Q: The target is a YokE-like PH domain-containing protein from Macrococcus: MGQFRKISSEELFPTEQLGPEIEGTVLFPTPNGMSELQGAYIATSERLFMNVDMGERVYERVVGMHEIHGAASEEDTLTITFDIGPIKMVNLNIEDLRVFTDFLQSYIK

The starting binder is a nanobody, numbered sequentially: QLQLVESGGGLVQAGGSMRLSCAASGTINIMWMGWHRQAPGKQRELVAHIIVGVTDYDDSVKGRFTISRDNTKNTVYLQMNSLKVEDTAVYYCAALDFYDWFTRPRPEFYWGQGTQVTVSS

The two are predicted to dock like this:
Amino acid sequence: MGQFRKISSEELFPTEQLGPEIEGTVLFPTPNGMSELQGAYIATSERLFMNVDMGERVYERVVGMHEIHGAASEEDTLTITFDIGPIKMVNLNIEDLRVFTDFLQSYIK
Amino acid sequence: QLQLVESGGGLVQAGGSMRLSCAASGTINIMWMGWHRQAPGKQRELVAHIIVGVTDYDDSVKGRFTISRDNTKNTVYLQMNSLKVEDTAVYYCAALDFYDWFTRPRPEFYWGQGTQVTVSS
């Protein structure tokens, strides 16, 4: 189990509110097909912190809410849509998924 | 260096069909490819994309446009059927290595030079 970081209040912009976290399996595109990698996302009122354990290290992508075109859930799957298309996280706790999806939907435009 | 070479654009009557091609050259490991378009006075918009065989389309072209990719040639195609005057635009091929998108601080799309599609009534 990789260790996924937390966000301290010092990392937040003055107007930024810390939101929920969610952990699950990210369906990560590779040249050989989709790989199942463990990941953790942290949402704030302004940003989404996406962390994925790629074996040799955990990589983090941070995006602004304006870069997210949609967020939806189905069963235990979260789909977040970016300019590059949808990215899925699966095998999610259902209550965490509901909370996370609702949060994202309230801040994306 | 990665280069994207578009072909297939031109003039077509409404209701007609056209196929755009975009060949990626160079030694590259590209997983995401797509088509954007820009009509006069409008912002560039995503039309269709393909990543590892999974396709997606803007609602305005669903059922009329089909994106496909030949992995052996590193070439993506956009089959455009039932064309409308509203489809008139410069069409741009785009590519991104998703691994670079995720892991790099400032990932960049590779863009073609664009090909004009004009649909006349």

A: All structures and binding effects here are computed rather than measured, so they may be mistaken.

Q: The first variant changes the binder's N to M at position 29 in CDR1, plus Y to N at 99 and W to F at 101 in CDR3. Their original contacts are unknown, since the starting design, our baseline, cannot be reliably placed on the target. True or false: this variant would outperform it.

A: False, it is predicted to underperform. Its placement is also uncertain, so contacts cannot explain why.

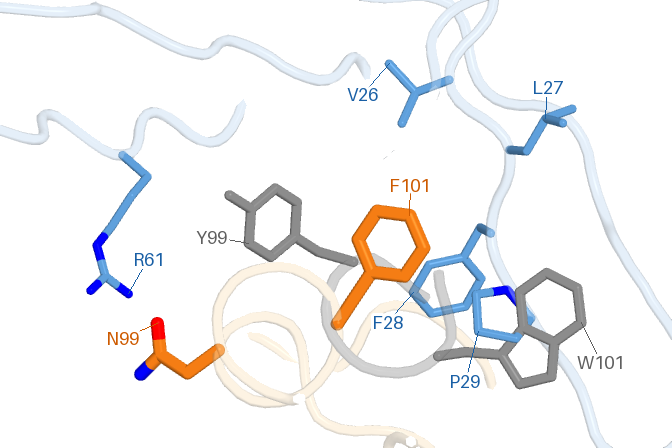
Binder W to F at 101 and Y to N at 99, with old side chains gray, new ones orange, and target V26, L27, F28, P29 and R61 blue. Here and below, any dashes link polar atoms that lie close in one sampled model; the text counts only contacts that most of the models share.

Q: Where does W to M at position 32 in CDR1, with W to K at 101, stand against the baseline?

A: Behind it in predicted binding, again without a dependable structure. Losing two broad aromatic surfaces may be the cost.

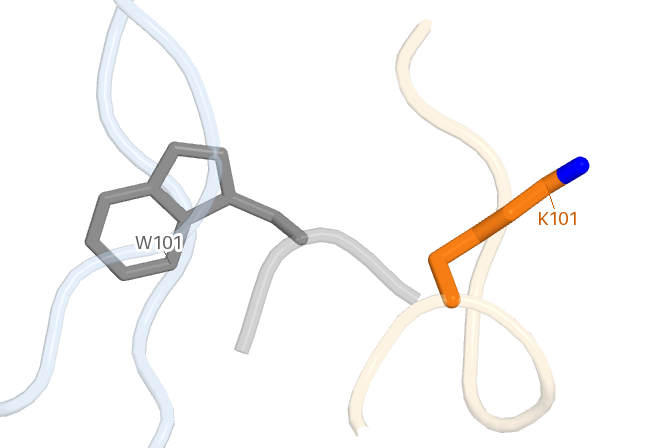
Binder W to K at 101, with no target residue near enough to draw.

Q: What is the net effect of F to L at position 98, F to H at 102 and R to Y at 104, all in CDR3?

A: A net loss in predicted binding. The interface remains unresolved, and no substitution can be blamed individually.

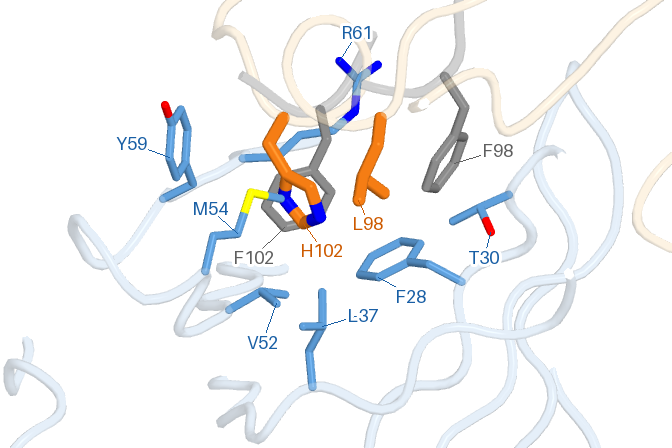
Binder F to H at 102 and F to L at 98, with target F28, V52, M54 and Y59.

Q: Verdict on W to L at position 32 with Y to E at 99?

A: Detrimental, as modelled. Two rings go and a negative charge arrives, but there are no trustworthy contacts to say which matters.

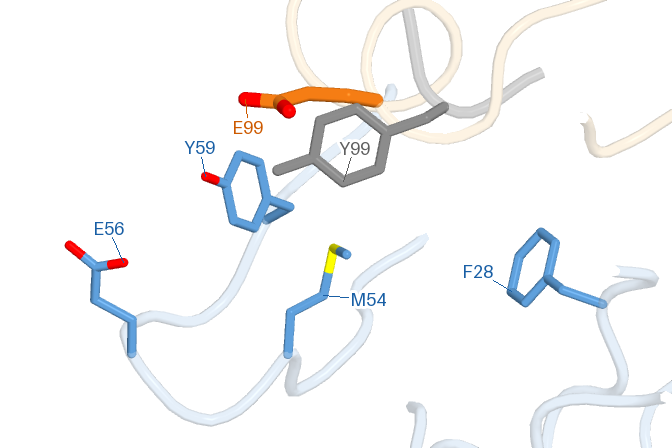
Binder Y to E at 99, with target F28, M54, E56 and Y59.

Q: Would you keep or drop W to V at position 101 alone?

A: Drop it; predicted binding suffers. Although the geometry is uncertain, this isolated substitution suggests that tryptophan offers something a small, branched side chain cannot.

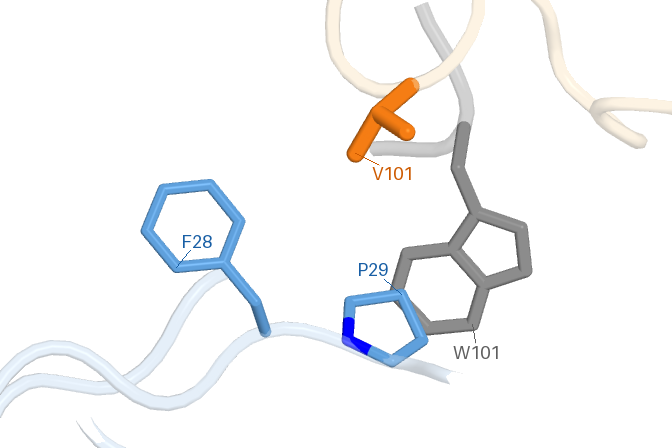
Binder W to V at 101, with target F28 and P29.

Q: Does binding go down after N to Y at position 29, Y to A at 99 and F to N at 102?

A: Yes, it is expected to. Stripping rings from CDR3 may remove useful hydrophobic surface, though no reliable structure supports that.

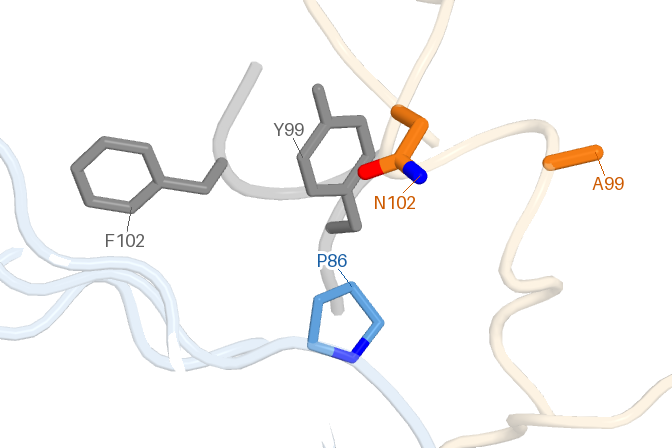
Binder F to N at 102 and Y to A at 99, with target P86.

Q: True or false: M to I at position 31 in CDR1, with F to W at 102, would beat the baseline.

A: False, the two roughly tie in the predictions. Both substitutions preserve hydrophobic character, the placement stays unsettled, and the starting design remains the baseline.

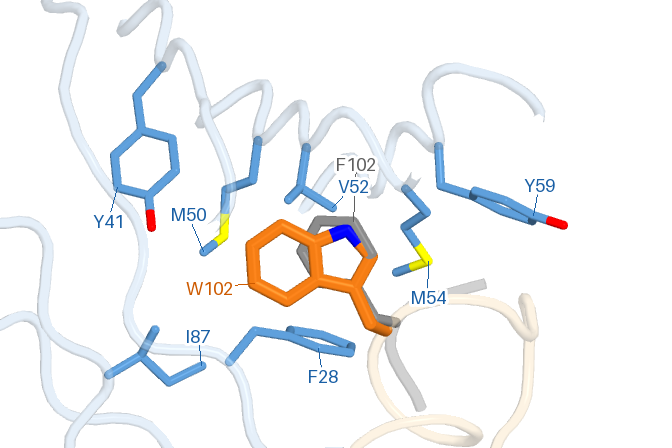
Binder F to W at 102, with target F28, M50, V52, M54 and Y59.

Q: Where does I to S at position 51, in CDR2, stand?

A: Far ahead in predicted binding, and it becomes the baseline. The binder now has a well-defined placement, with its S51 just grazing target D83, I84 and G85. Since serine contributes so little contact, the likely benefit is room: isoleucine may crowd this target loop.

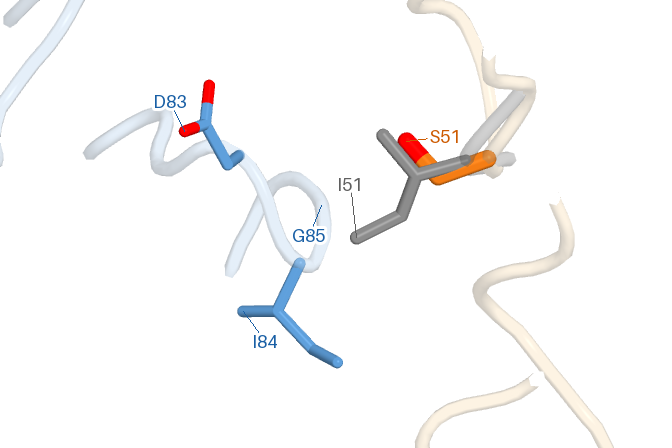
Binder I to S at 51, with target D83, I84 and G85.

Q: Binder F98 rests against target F28, P29, I84 and I87, while binder P105 brushes target R61. What is the net effect of F to L at position 98 and P to G at 105?

A: A large predicted loss, and the defined placement disappears. Leucine may cover the hydrophobic patch less well, or glycine may loosen CDR3.

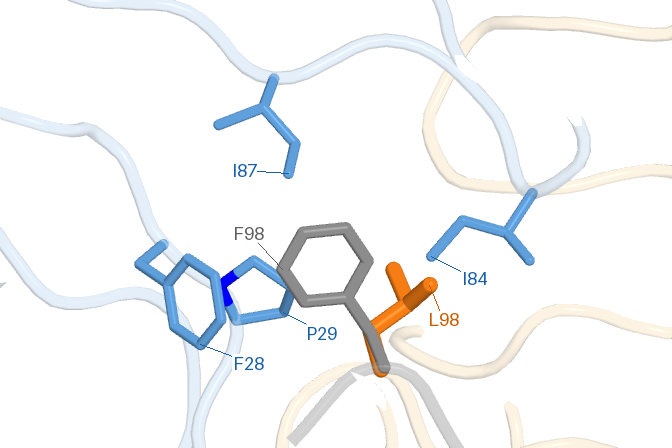
Binder F to L at 98, with target F28, P29, I84 and I87.

Q: Binder H49 skims target D83, and binder Y99 meets target P31 and M54. Binder W101 lies against target M50, R61, V63, F82 and I84, its backbone hydrogen-bonding to that arginine. Verdict on H to S at position 49, Y to W at 99 and W to I at 101?

A: Strongly detrimental in the predictions, with no clear interface left. Losing W101 is a plausible cause, given the earlier valine result, but the other substitutions may contribute.

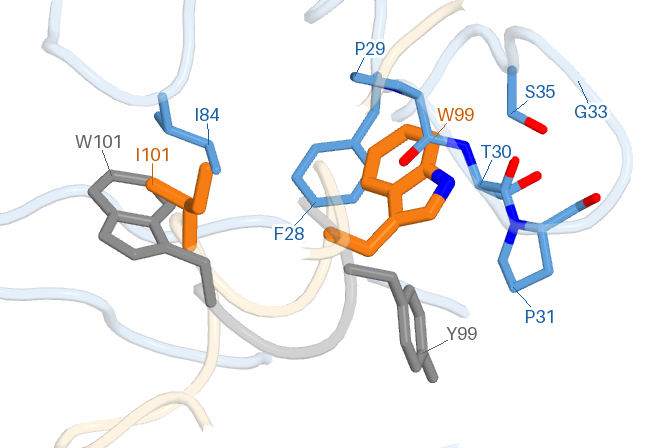
Binder W to I at 101 and Y to W at 99, with target F28, P29, P31 and I84.

Q: Binder I30 has no consistent contact, W32 hydrogen-bonds to the backbone of target D83 and touches target I84, and binder F98 covers its hydrophobic patch. Keep or drop I to S at position 30, W to R at 32 and F to P at 98?

A: Keep it; predicted binding improves, and all three join the baseline. Binder S30 now meets target P29 and T30, binder R32 preserves tryptophan's contacts, and binder P98 retains target F28, P29 and I84 but not I87.

Elsewhere, hydrogen bonds form from binder N29 to the backbone of target P31 and from binder Y99 to target E56. Binder M31, V52 and Y99 lose their packing against target P29, P86 and P31, respectively. The loops may settle into a better fit, but no single substitution earns the credit.

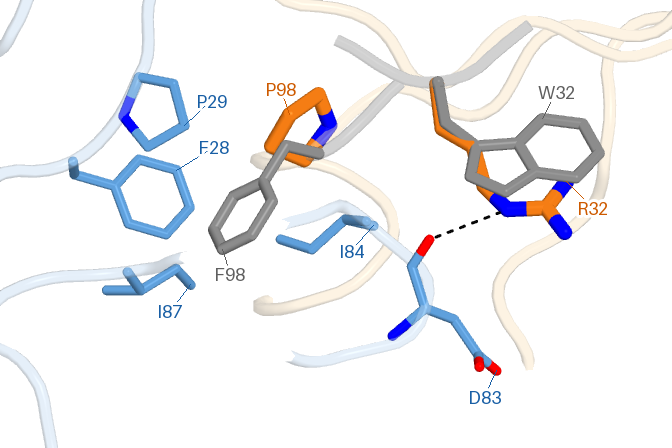
Binder F to P at 98 and W to R at 32, with target F28, P29, D83, I84 and I87.

Q: Binder L96 sits against target I84, binder Y99 touches target M54 and bonds to E56, and binder W101 still holds its backbone bond to target R61. Does binding fall with L to V at position 96, Y to F at 99 and W to P at 101?

A: Yes, predicted binding falls sharply, and the placement becomes unreliable. Proline has neither tryptophan's rings nor a backbone NH, phenylalanine lacks tyrosine's hydroxyl, and valine has less reach than leucine. Any of these could matter.

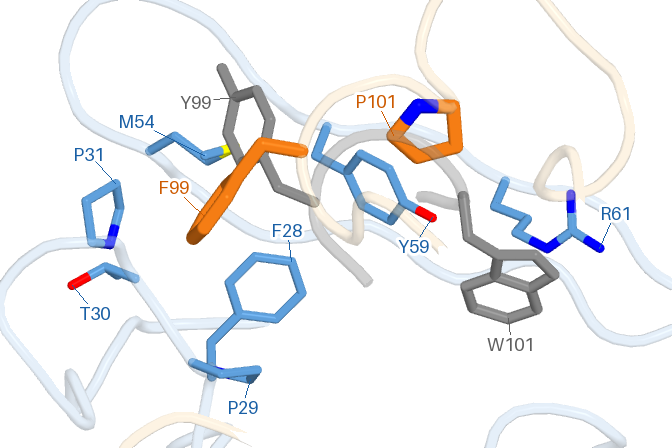
Binder Y to F at 99 and W to P at 101, with target F28, M54, Y59 and R61.

Q: True or false: L to Y at position 96 alone, at that contact with target I84, would outperform the baseline.

A: False, it is predicted to do far worse, with no settled interface. The space beside target I84 probably accommodates leucine but not a long, rigid ring with a polar tip.

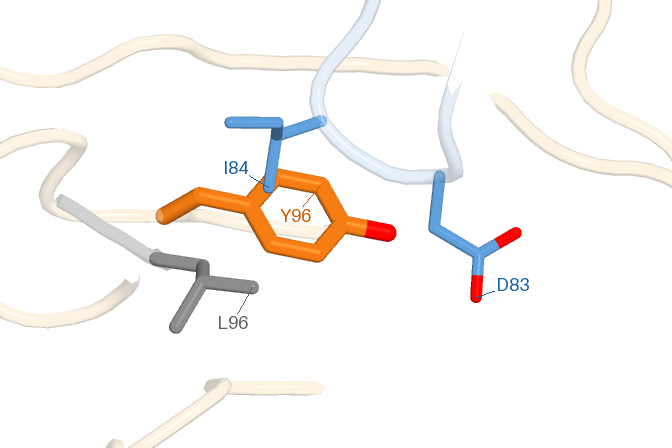
Binder L to Y at 96, with target D83 and I84.

Q: Binder S30 lies against target P29 and T30. Where does S to E at position 30 stand?

A: Behind the baseline, as modelled. Glutamate only grazes target P29, T30 and M34. Binder N29 loses its hydrogen bond and binder P98 leaves target F28, although binder R32 and S51 gain packing against target D83 and I84, respectively. A negative charge may suit this largely nonpolar edge poorly.

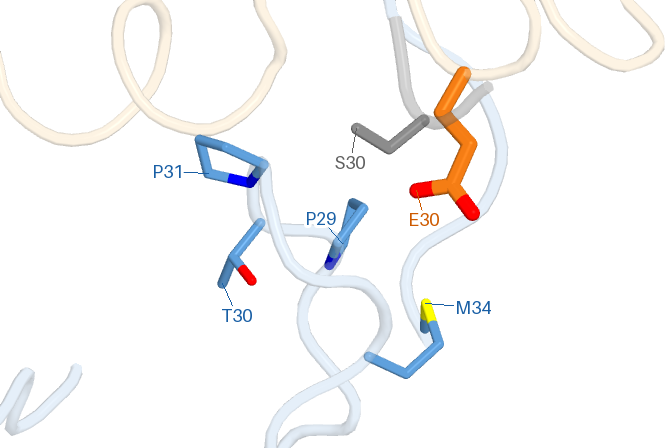
Binder S to E at 30, with target P29, T30, P31 and M34.

Q: Binder S51 lightly brushes target I84, G85 and P86, and binder T103 leans on target Y59. What is the net effect of S to V at position 51 and T to Q at 103?

A: A large net loss in predicted binding. Binder V51 reaches target P29, and binder Q103 meets target M54 and Y59. Binder Y99 picks up target F28 but loses its bond to E56, while binder P98 parts from target I84. Branched bulk at 51 may displace the loops, consistent with isoleucine's showing there, though glutamine could share the blame.

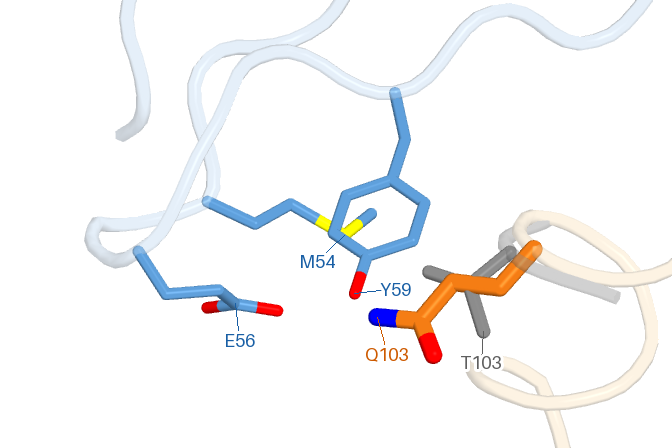
Binder T to Q at 103, with target M54, E56 and Y59.

Q: Binder F102 nestles among target F28, M50, V52, M54, Y59 and R61. Verdict on F to G at position 102, with S to P at 51 beside the target's G85 loop?

A: Heavily detrimental by prediction, leaving the complex ill-defined. Glycine would vacate a broad hydrophobic site, and proline may distort CDR2.

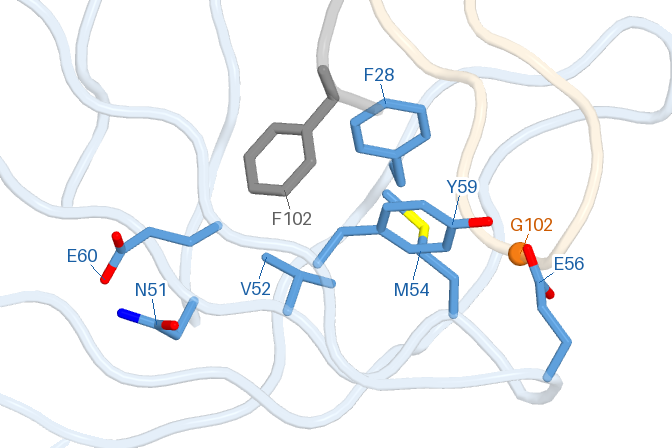
Binder F to G at 102, with target F28, V52, M54 and Y59.

Q: Binder R32 bonds to the backbone of target D83 and touches I84. Keep or drop R to L at position 32?

A: Drop it; modelled binding suffers. Leucine still meets target I84, but the hydrogen bond is gone. Arginine and tryptophan can both donate one from their side chains, unlike leucine or the earlier methionine, so a donor seems valuable here.

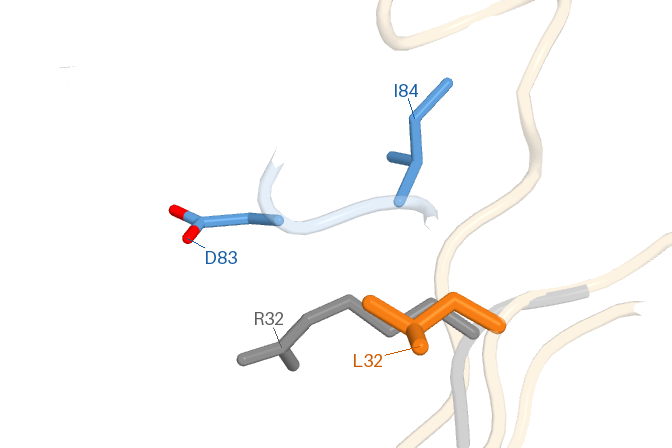
Binder R to L at 32, with target D83 and I84.

Q: Binder S30 meets target P29 and T30, binder F102 fills its hydrophobic site, and binder R104 skims target R61. Does binding decline with S to T at position 30, F to L at 102 and R to W at 104?

A: Yes, steeply in the predictions, and no dependable placement remains. Leucine may be a poor stand-in for the phenyl ring, but its effect cannot be separated from the others.

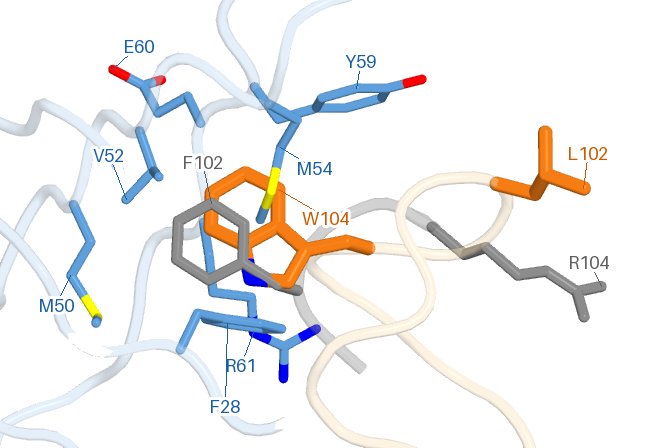
Binder F to L at 102 and R to W at 104, with target F28, M50, V52, Y59 and R61.

Q: The binder's own V52, in CDR2, only just reaches target P86. True or false: V to L at position 52, with S to Q at 30 beside target P29 and T30, would outperform the baseline.

A: True, it is predicted to, and both substitutions carry forward. Binder Q30 keeps serine's contacts without glutamate's charge, while binder L52 fits against target P29, M34, G85 and P86. Leucine's longer reach plausibly helps, though neither substitution is assessed alone.

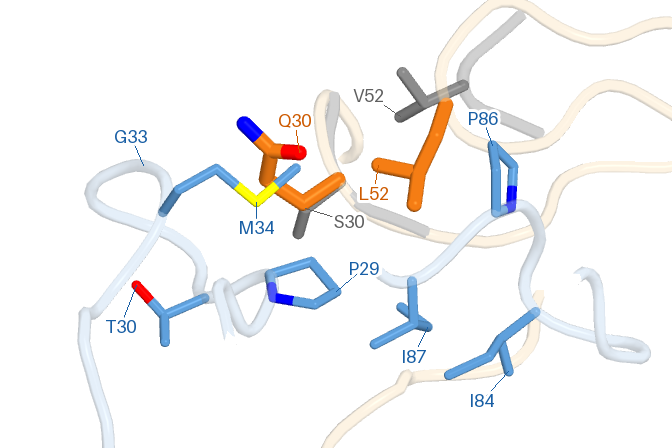
Binder S to Q at 30 and V to L at 52, with target P29, T30, M34 and P86.

Q: Which design is best overall?

A: That variant, predicted to bind far better than the start, with a confidently modelled interface. It carries I to Q at position 30, W to R at 32, I to S at 51, V to L at 52 and F to P at 98.

Its sequence is: QLQLVESGGGLVQAGGSMRLSCAASGTINQMRMGWHRQAPGKQRELVAHISLGVTDYDDSVKGRFTISRDNTKNTVYLQMNSLKVEDTAVYYCAALDPYDWFTRPRPEFYWGQGTQVTVSS

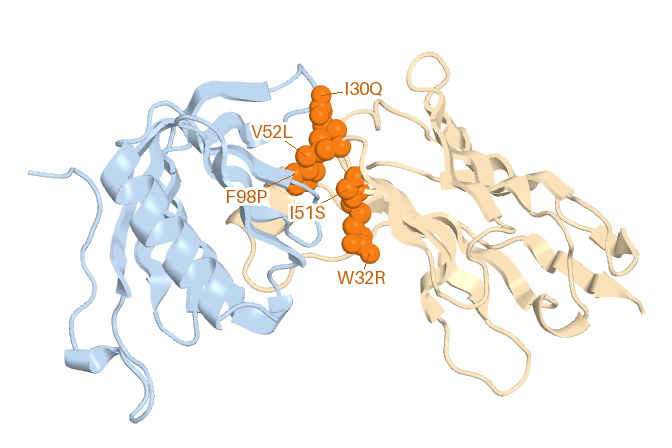
The final complex, with the target pale blue, the binder pale orange and side chains differing from the start as orange spheres.

Q: What does this target want from a binder?

A: The predictions favor large aromatics at binder positions 101 and 102, covering the target's hydrophobic strand surface around F28, V52 and V63. Binder L96 and P98 add compact nonpolar contact with target I84, while binder Y99 bonds to target E56 and binder T103 meets target Y59.

In CDR2, they favor a small serine at 51, the clearest single improvement, beside a leucine at 52 that reaches target M34 and P86. In CDR1, they favor an uncharged polar residue at 30 and a hydrogen-bond donor at 32 for the backbone of target D83.

On the binder, they argue against branched bulk at 51, tyrosine at 96, glutamate at 30, leucine at 32, and giving up the tryptophan at 101 or, less certainly, the hydrophobic ring at 102.